User: The target is a Knr4/Smi1-like domain-containing protein from Streptomyces.

Target sequence: MWIDLVSSLSADVKFGGPGCEEEMRAAEAVLGHPLPAALKDFWRLADGAHDEDGFAVVCSVGEVMGRNLEFRSSAAFRDLYMPFDPLLLFGESAGGDLFACVVKPQRPDVFVWDHENDSRRWAANDLEDYLRRRLGDDPEWYARW

Starting minibinder: MRVRAVEKENPFLLKIYYDGKEYRDILPKENLEGDEGRRLYLPDVAVADILSVERLEDSVILELETENGEEELEIEFIEEGED

Computed backbone of the complex, before any changes:
Amino acid sequence: MWIDLVSSLSADVKFGGPGCEEEMRAAEAVLGHPLPAALKDFWRLADGAHDEDGFAVVCSVGEVMGRNLEFRSSAAFRDLYMPFDPLLLFGESAGGDLFACVVKPQRPDVFVWDHENDSRRWAANDLEDYLRRRLGDDPEWYARW
Amino acid sequence: MRVRAVEKENPFLLKIYYDGKEYRDILPKENLEGDEGRRLYLPDVAVADILSVERLEDSVILELETENGEEELEIEFIEEGED
Repeated sequence: MWIDLVSSLSADVKFGGPGCEEEMRAAEAVLGHPLPAALKDFWRLADGAHDEDGFAVVCSVGEVMGRNLEFRSSAAFRDLYMPFDPLLLFGESAGGDLFACVVKPQRPDVFVWDHENDSRRWAANDLEDYLRRRLGDDPEWYARW
Repeated sequence: MRVRAVEKENPFLLKIYYDGKEYRDILPKENLEGDEGRRLYLPDVAVADILSVERLEDSVILELETENGEEELEIEFIEEGED
């Protein structure tokens, strides 16, 4: 169960209230594809989870919809970055990088978007693995090299 | 498919040329070894699984599984400033 997992990893995470299926369906309609099943299961229990410093461990449904629309449609980003359409940005690092699921095609793994250079690197096998790393002893595991 | 990289100790600095533009990416060497991190993000196919790695003197050949089927990627190692 997602809430028990996150709480076992960190006592300081703040959860949103249980998510609404109607809001998730609206986000799917706006974004033009299904939301990842693991994230929907999470949102049914908590509409987002933020760490002590206010960074999203998992963004709320509204935050996901707004951010991904902006990243996919921004004219300013079109000249700077690869298209964001294959990714669903759902999480934040303290360093300004963003975590994403792959939605074209739908996959369970998590990638990190490096805001400084547009790198898109594999970060975790699935949402559970991501949570264990993001809230673990080395929350910058995606940058060790 | 072909990309060029400046070989550093770790990671590789990739220069990807697509649609007349240069994109940059970072490929940690451990992503080519072991079971974790055997995925790449590429401009035209998005995510690809790394099926196998063949190392040559001045390049690495990757067999990839993409949504469009199996493809081959050659990573040519170049000196910094060689374009």

Advisor: Every structure and outcome here is a model's prediction, not an experimental finding.

User: What happens with glutamine in place of the binder's Glu30 and phenylalanine in place of its Leu40?

Advisor: Predicted binding is much weaker, so the starting design remains the running best. Loop residue Glu30 only grazes the target's Arg144 and Trp145, and strand residue Leu40 only grazes its Phe111. The variant has no reliable pose, and such light contacts don't explain the loss.

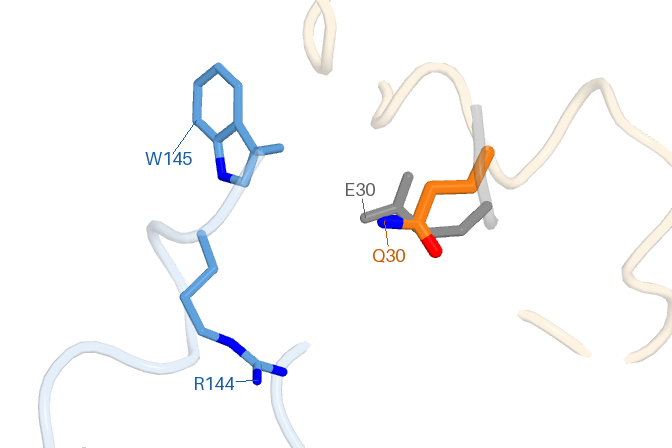
Glutamine in place of Glu30, overlaid on the earlier pose near Arg144 and Trp145, with the old side chain gray, the new one orange and target residues blue. These views use one predicted model apiece and draw its polar contacts as dashes; the text follows the consensus of the predictions, so the two can differ.

User: What about leucine in place of Arg39 and tyrosine in place of Val47?

Advisor: The pair underperforms in silico and is dropped, with no dependable pose. Arg39 forms a salt bridge with the target's Asp109 and lies against its Phe111 and Trp122, while Val47 nestles against its Val102, Arg107 and Phe111. Leucine cannot make that bridge and tyrosine may be too bulky, so either could be responsible.

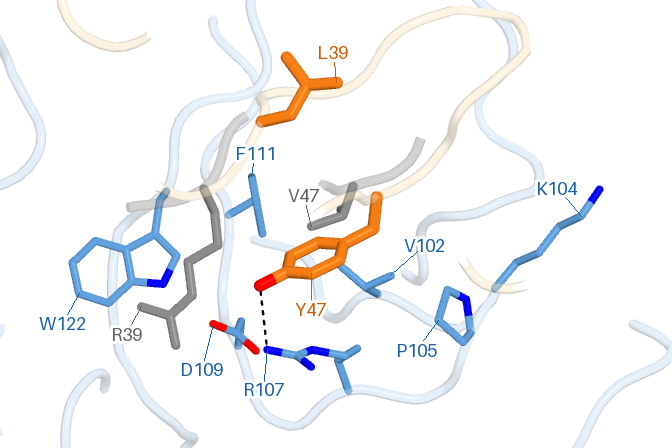
Tyrosine in place of Val47 and leucine in place of Arg39, with target Val102, Arg107, Asp109, Phe111 and Trp122.

User: And leucine in place of Arg39 with phenylalanine in place of Glu30?

Advisor: The modelled interaction gets weaker, the pose is uncertain, and neither is kept. Since Glu30 makes so little contact, losing the bridge to the target's Asp109 is the more obvious suspect, though it isn't isolated.

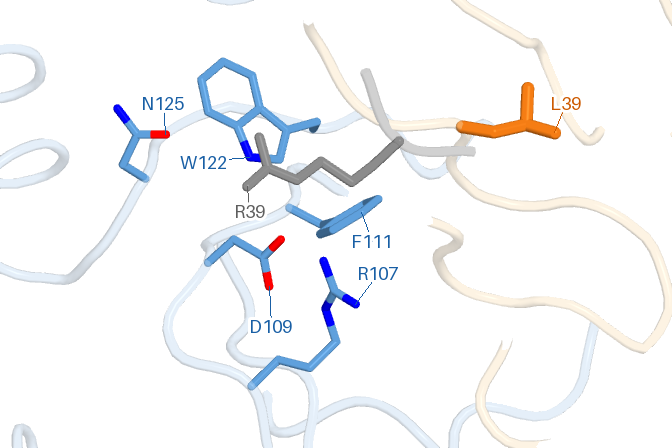
Leucine in place of Arg39, overlaid on the earlier pose near target Arg107, Asp109, Phe111 and Trp122.

User: How does phenylalanine in place of Asn31 fare?

Advisor: It is computed to be unfavorable and is set aside. This loop asparagine has no lasting contact with the target, and the variant cannot be placed with confidence, so the contacts offer no explanation.

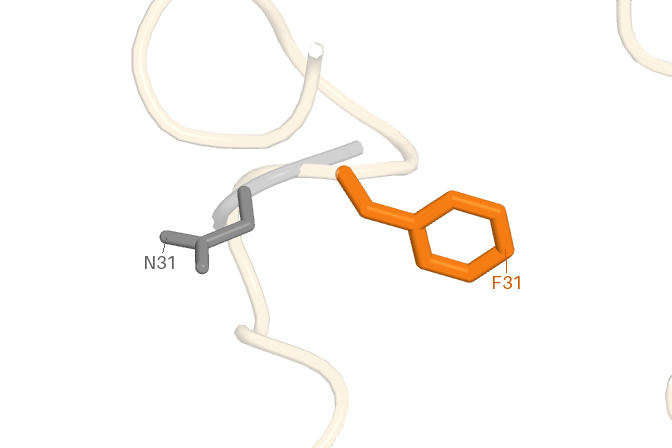
Phenylalanine in place of Asn31, with no target residue close enough to draw.

User: What does proline in place of Tyr41 do?

Advisor: It is predicted to be severely damaging and is discarded, with no trustworthy pose. From its strand, Tyr41 touches the target's Met82, Pro86, Leu87, Phe111 and Arg120, and hydrogen bonds to that arginine. Proline removes the ring and hydroxyl that suit this largely nonpolar patch, and may also distort the strand.

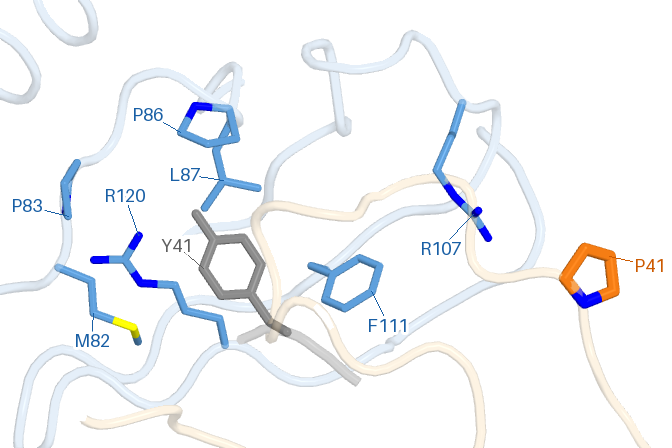
Proline in place of Tyr41, overlaid on the earlier pose near target Met82, Pro86, Leu87, Phe111 and Arg120.

User: Suppose leucine goes in place of both Arg39 and Ala46?

Advisor: Predicted binding is weaker, with no settled pose, and the running best stands. Ala46 rests on the target's Pro86, where leucine may be crowded. Every variant with Leu39 has lost ground, which suggests the arginine matters, but each also carries another substitution.

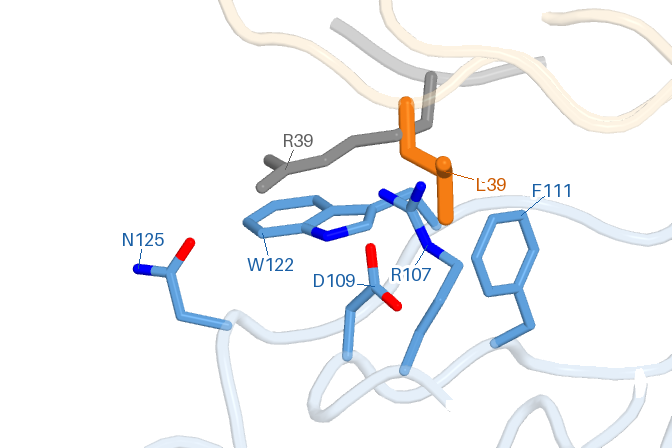
Leucine in place of Arg39, laid onto the earlier pose beside target Arg107, Asp109, Phe111 and Trp122.

User: What about valine in place of Pro43 and phenylalanine in place of Val47?

Advisor: This variant underperforms badly in silico and is dropped, again without a reliable pose. Pro43 sits in a loop against the target's Met82 and may hold that loop's shape. Both aromatic replacements for Val47 accompany losses, hinting at limited room, though neither appears alone.

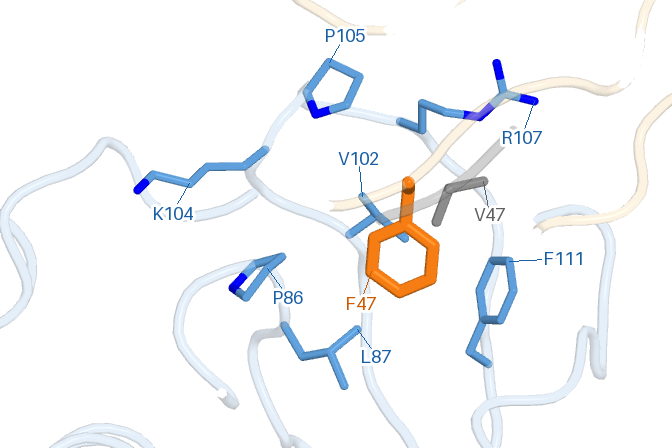
Phenylalanine in place of Val47, with target Val102, Arg107 and Phe111 among its neighbors.

User: And arginine in place of Pro11?

Advisor: Predicted binding is much stronger, and this becomes the running best. Like proline, the arginine lies against the target's Trp145. Elsewhere, binder Lys21 and Asp25 gain hydrogen bonds to the backbone of target Arg78 and Arg120, respectively, and binder Ile26 meets target Ser119, while contacts with target Pro86 and Pro105 are lost. Arginine suits an aromatic face, and removing proline may also let this strand settle better.

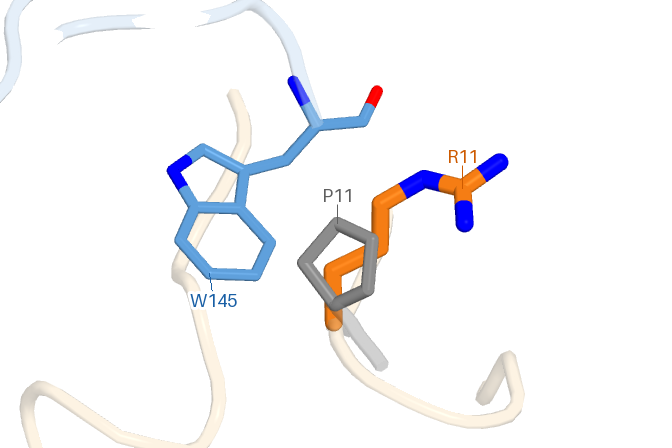
Arginine in place of Pro11, beside target Trp145.

User: What happens with arginine in place of both Pro28 and Glu36?

Advisor: The modelled interaction gets far weaker, so neither is kept. Pro28 rests on the target's Arg121 and Trp145. Arg28 hydrogen bonds to the target backbone from Ala143 to Trp145, but puts positive charge beside Arg121. Arg36 still touches the target's Trp122 but forfeits the glutamate's salt bridge to Arg133. Binder Arg11 also loses its contact with Trp145. Added positive charge probably suits this arginine-rich area poorly.

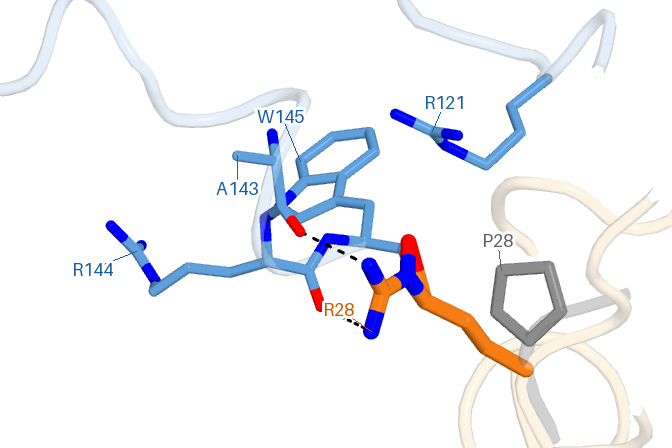
Arginine in place of Pro28, with target Arg121, Ala143, Arg144 and Trp145.

User: How about serine in place of Arg24 and phenylalanine in place of Asn31?

Advisor: The pair outperforms the running best in silico, and both are carried forward. Strand position 24 only skims the target around Asn117 and Asp118, before and after. Phe31 now lies against the target's Trp122 and Trp145, where asparagine made no lasting contact, although binder Asn10, Arg11 and Glu30 stop packing on Trp145. Aromatic packing is a plausible benefit, but Phe31 alone was unfavorable in the starting design, so it may depend on Arg11 or Ser24.

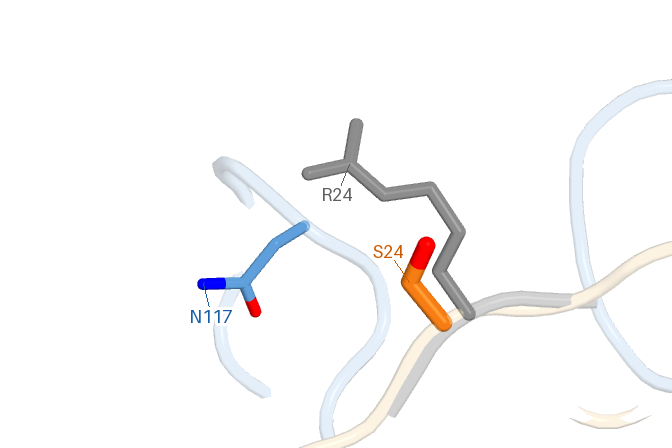
Serine in place of Arg24, near target Asn117.

User: What about glycine in place of Phe31 and glutamate in place of Asp49?

Advisor: Together they are computed to be strongly unfavorable and are discarded. Glycine gives up the packing on both target tryptophans. Glu49 keeps its charge yet loses the salt bridge that Asp49 makes from its strand to the target's Arg107, suggesting that length matters there. Either loss could account for the result.

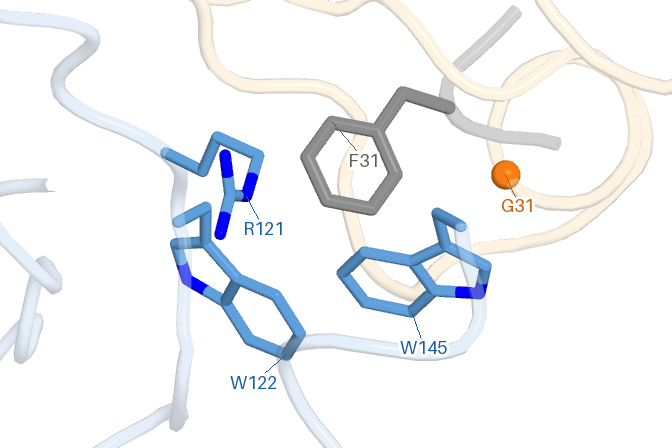
Glycine in place of Phe31, with target Arg121, Trp122 and Trp145.

User: And tyrosine in place of Phe12?

Advisor: It is predicted to be tolerated, with essentially no change, and Phe12 stays. Neither ring makes lasting contact with the target from this strand position.

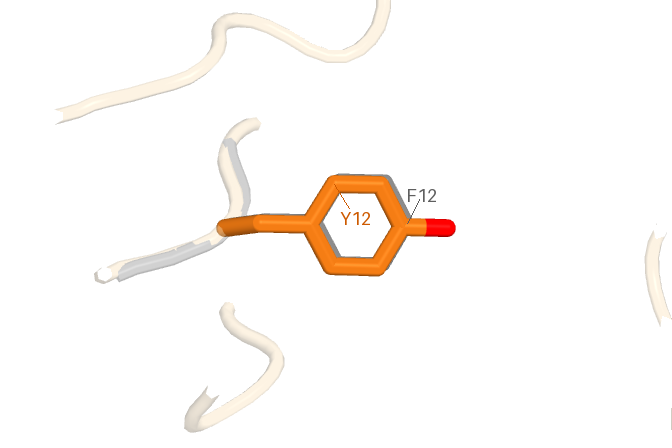
Tyrosine in place of Phe12, with no target residue near enough to show.

User: What comes of arginine in place of Phe31 and valine in place of Gly37?

Advisor: Predicted binding is far weaker, and the running best is unchanged. Arg31 hydrogen bonds to the backbone of the target's Trp122 but no longer packs on either tryptophan. Val37 loses the glycine's faint touch on Trp122, as binder Glu36 loses its packing there. New contacts elsewhere evidently don't compensate. The missing ring may be the cause, or valine may strain the loop.

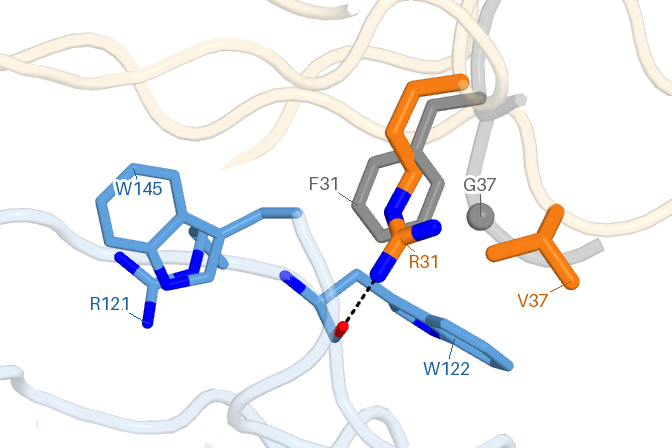
Arginine in place of Phe31 and valine in place of Gly37, with target Arg121, Trp122 and Trp145.

User: How do serine in place of Arg11 and arginine in place of Ser24 fare?

Advisor: They underperform by a wide margin in silico and are dropped. In the running best, Arg11 hydrogen bonds to the backbone of the target's Trp145, which serine seems too short to reach. Arg24 merely brushes the target's Asn117. This fits a role for the Arg11 side chain, but restoring Arg24 may contribute too.

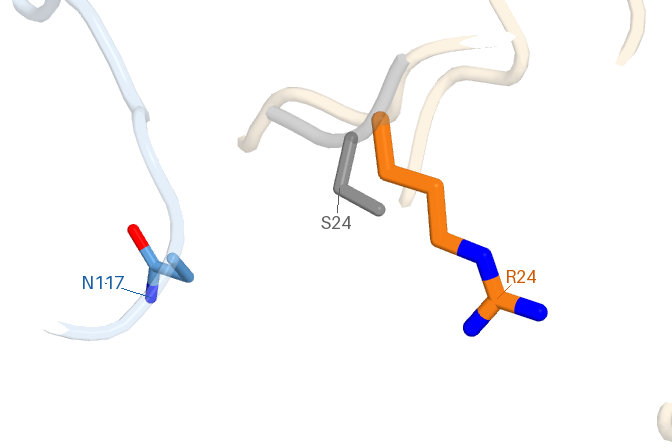
Arginine in place of Ser24, near target Asn117.

User: What about alanine in place of Pro43 and serine in place of Asp49?

Advisor: The combination is predicted to be very damaging and is not kept. Alanine only grazes the target's Met82, where proline sits snugly, and serine cannot form the salt bridge to its Arg107. Both positions probably help hold the interface, but their shares can't be separated.

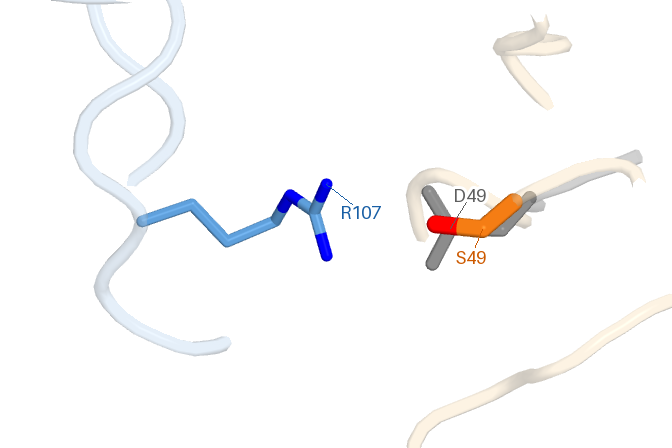
Serine in place of Asp49, beside target Arg107.

User: And histidine in place of Asp25?

Advisor: The modelled interaction gets much weaker, so Asp25 stays. From its strand, aspartate hydrogen bonds to the target's Ser119 and the backbone of Arg120. Histidine still touches Ser119 but makes neither bond, and binder Ile26 and Pro28 lose their packing on target Arg121. The larger ring probably pushes this stretch out of position.

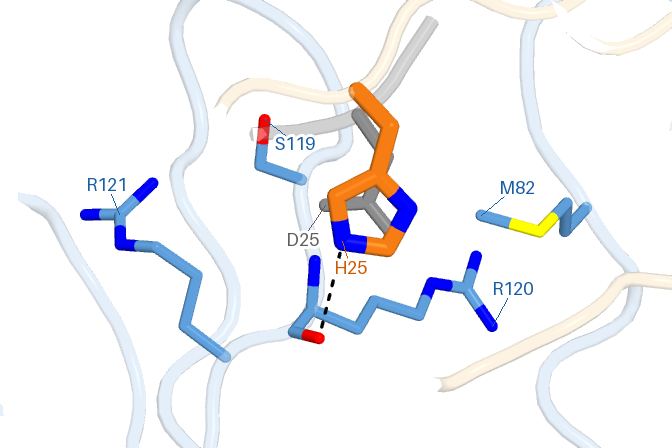
Histidine in place of Asp25, with target Met82, Ser119, Arg120 and Arg121.

User: What happens with alanine in place of Ile26 and aspartate in place of Glu36?

Advisor: Predicted binding is much weaker, and both are discarded. Ile26 lies against the target's Ser119 and Arg121, with a backbone hydrogen bond to Ser119, whereas alanine scarcely reaches them. Asp36 keeps touching the target's Trp122 and bonds to its Asn125, but loses the bridge to Arg133. Either shortened side chain may lack the necessary reach.

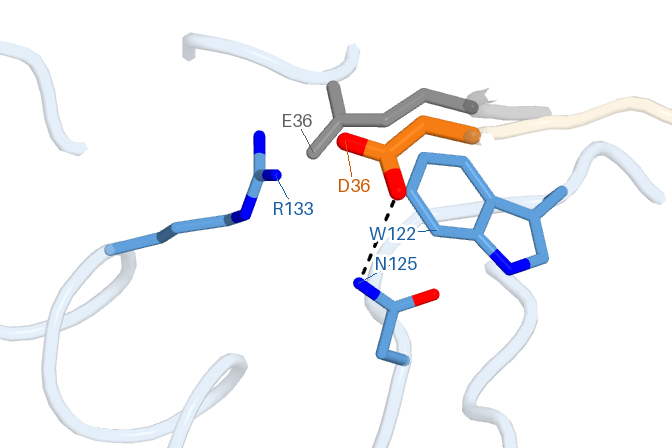
Aspartate in place of Glu36, with target Trp122, Asn125 and Arg133.

User: How about leucine in place of Phe77?

Advisor: It is computed to be roughly neutral and is not adopted. Neither residue engages the target from this strand, and small rearrangements around the target's Trp145 have little net effect.

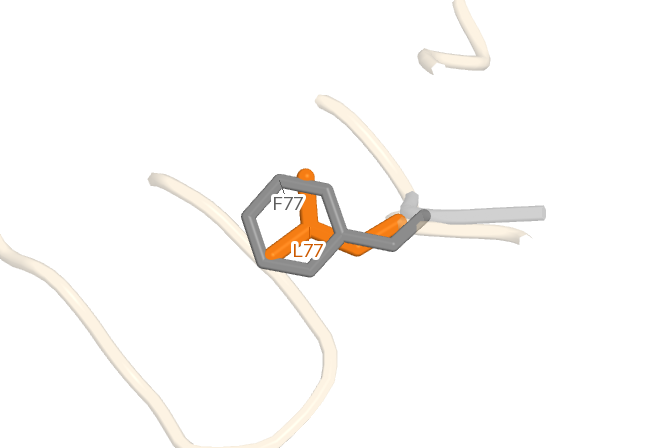
Leucine in place of Phe77, with no target residue close enough to draw.

User: And asparagine in place of both Asp25 and Asp83?

Advisor: The pair is predicted to be advantageous and becomes the running best. Asn25 keeps the packing on the target's Ser119 and the hydrogen bond to its Arg120 backbone. Binder residues 25 and 26 lose their hydrogen bonds to Ser119, while binder Glu30 gains one to target Trp145. Position 83, at the binder's end, makes no lasting contact. Comparison with histidine suggests that size and the backbone bond matter more than charge at position 25, but the contacts don't clearly explain the gain, and neither substitution is isolated.

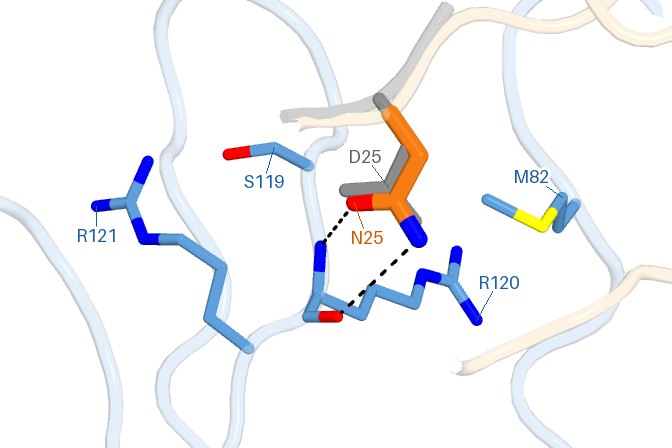
Asparagine in place of Asp25, with target Met82, Ser119, Arg120 and Arg121.

User: Which design is best overall, and what does this target want?

Advisor: The best carries Arg11, Ser24, Asn25, Phe31 and Asn83. It far outperforms the start in silico and has a confidently modelled interface.

Its sequence: MRVRAVEKENRFLLKIYYDGKEYSNILPKEFLEGDEGRRLYLPDVAVADILSVERLEDSVILELETENGEEELEIEFIEEGEN

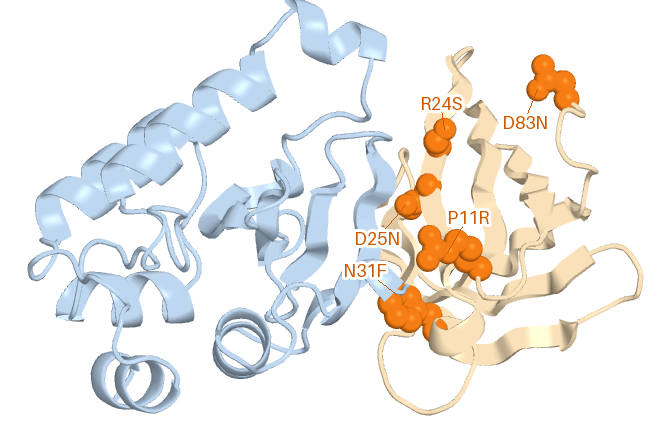
The final complex, with the target pale blue, the binder pale orange and side chains that differ from the start as orange spheres.

The predictions favor Tyr41 on the target's nonpolar patch of Met82, Leu87 and Phe111, flanked by the binder's compact Pro43, Ala46 and Val47. Around the target's Trp122 and Trp145, they favor Arg11 reaching the backbone and, alongside Arg11 and Ser24, an aromatic ring at 31. Along the target's Ser119 to Arg121, they favor a small hydrogen-bonding residue at 25, followed by Ile26 and Pro28 for packing. They also favor keeping the salt bridges from binder Glu36, Arg39 and Asp49 to target Arg133, Asp109 and Arg107, respectively.

The clearest things to avoid are proline at binder positions 11 and 41 and histidine at 25. Paired substitutions give less certain warnings against bulk at 46 or 47, arginine at 28 or 36, trimming Ile26 or Phe31, and changing the length or charge of a salt-bridge partner. Positions 12 and 77 are predicted to tolerate the conservative changes tried.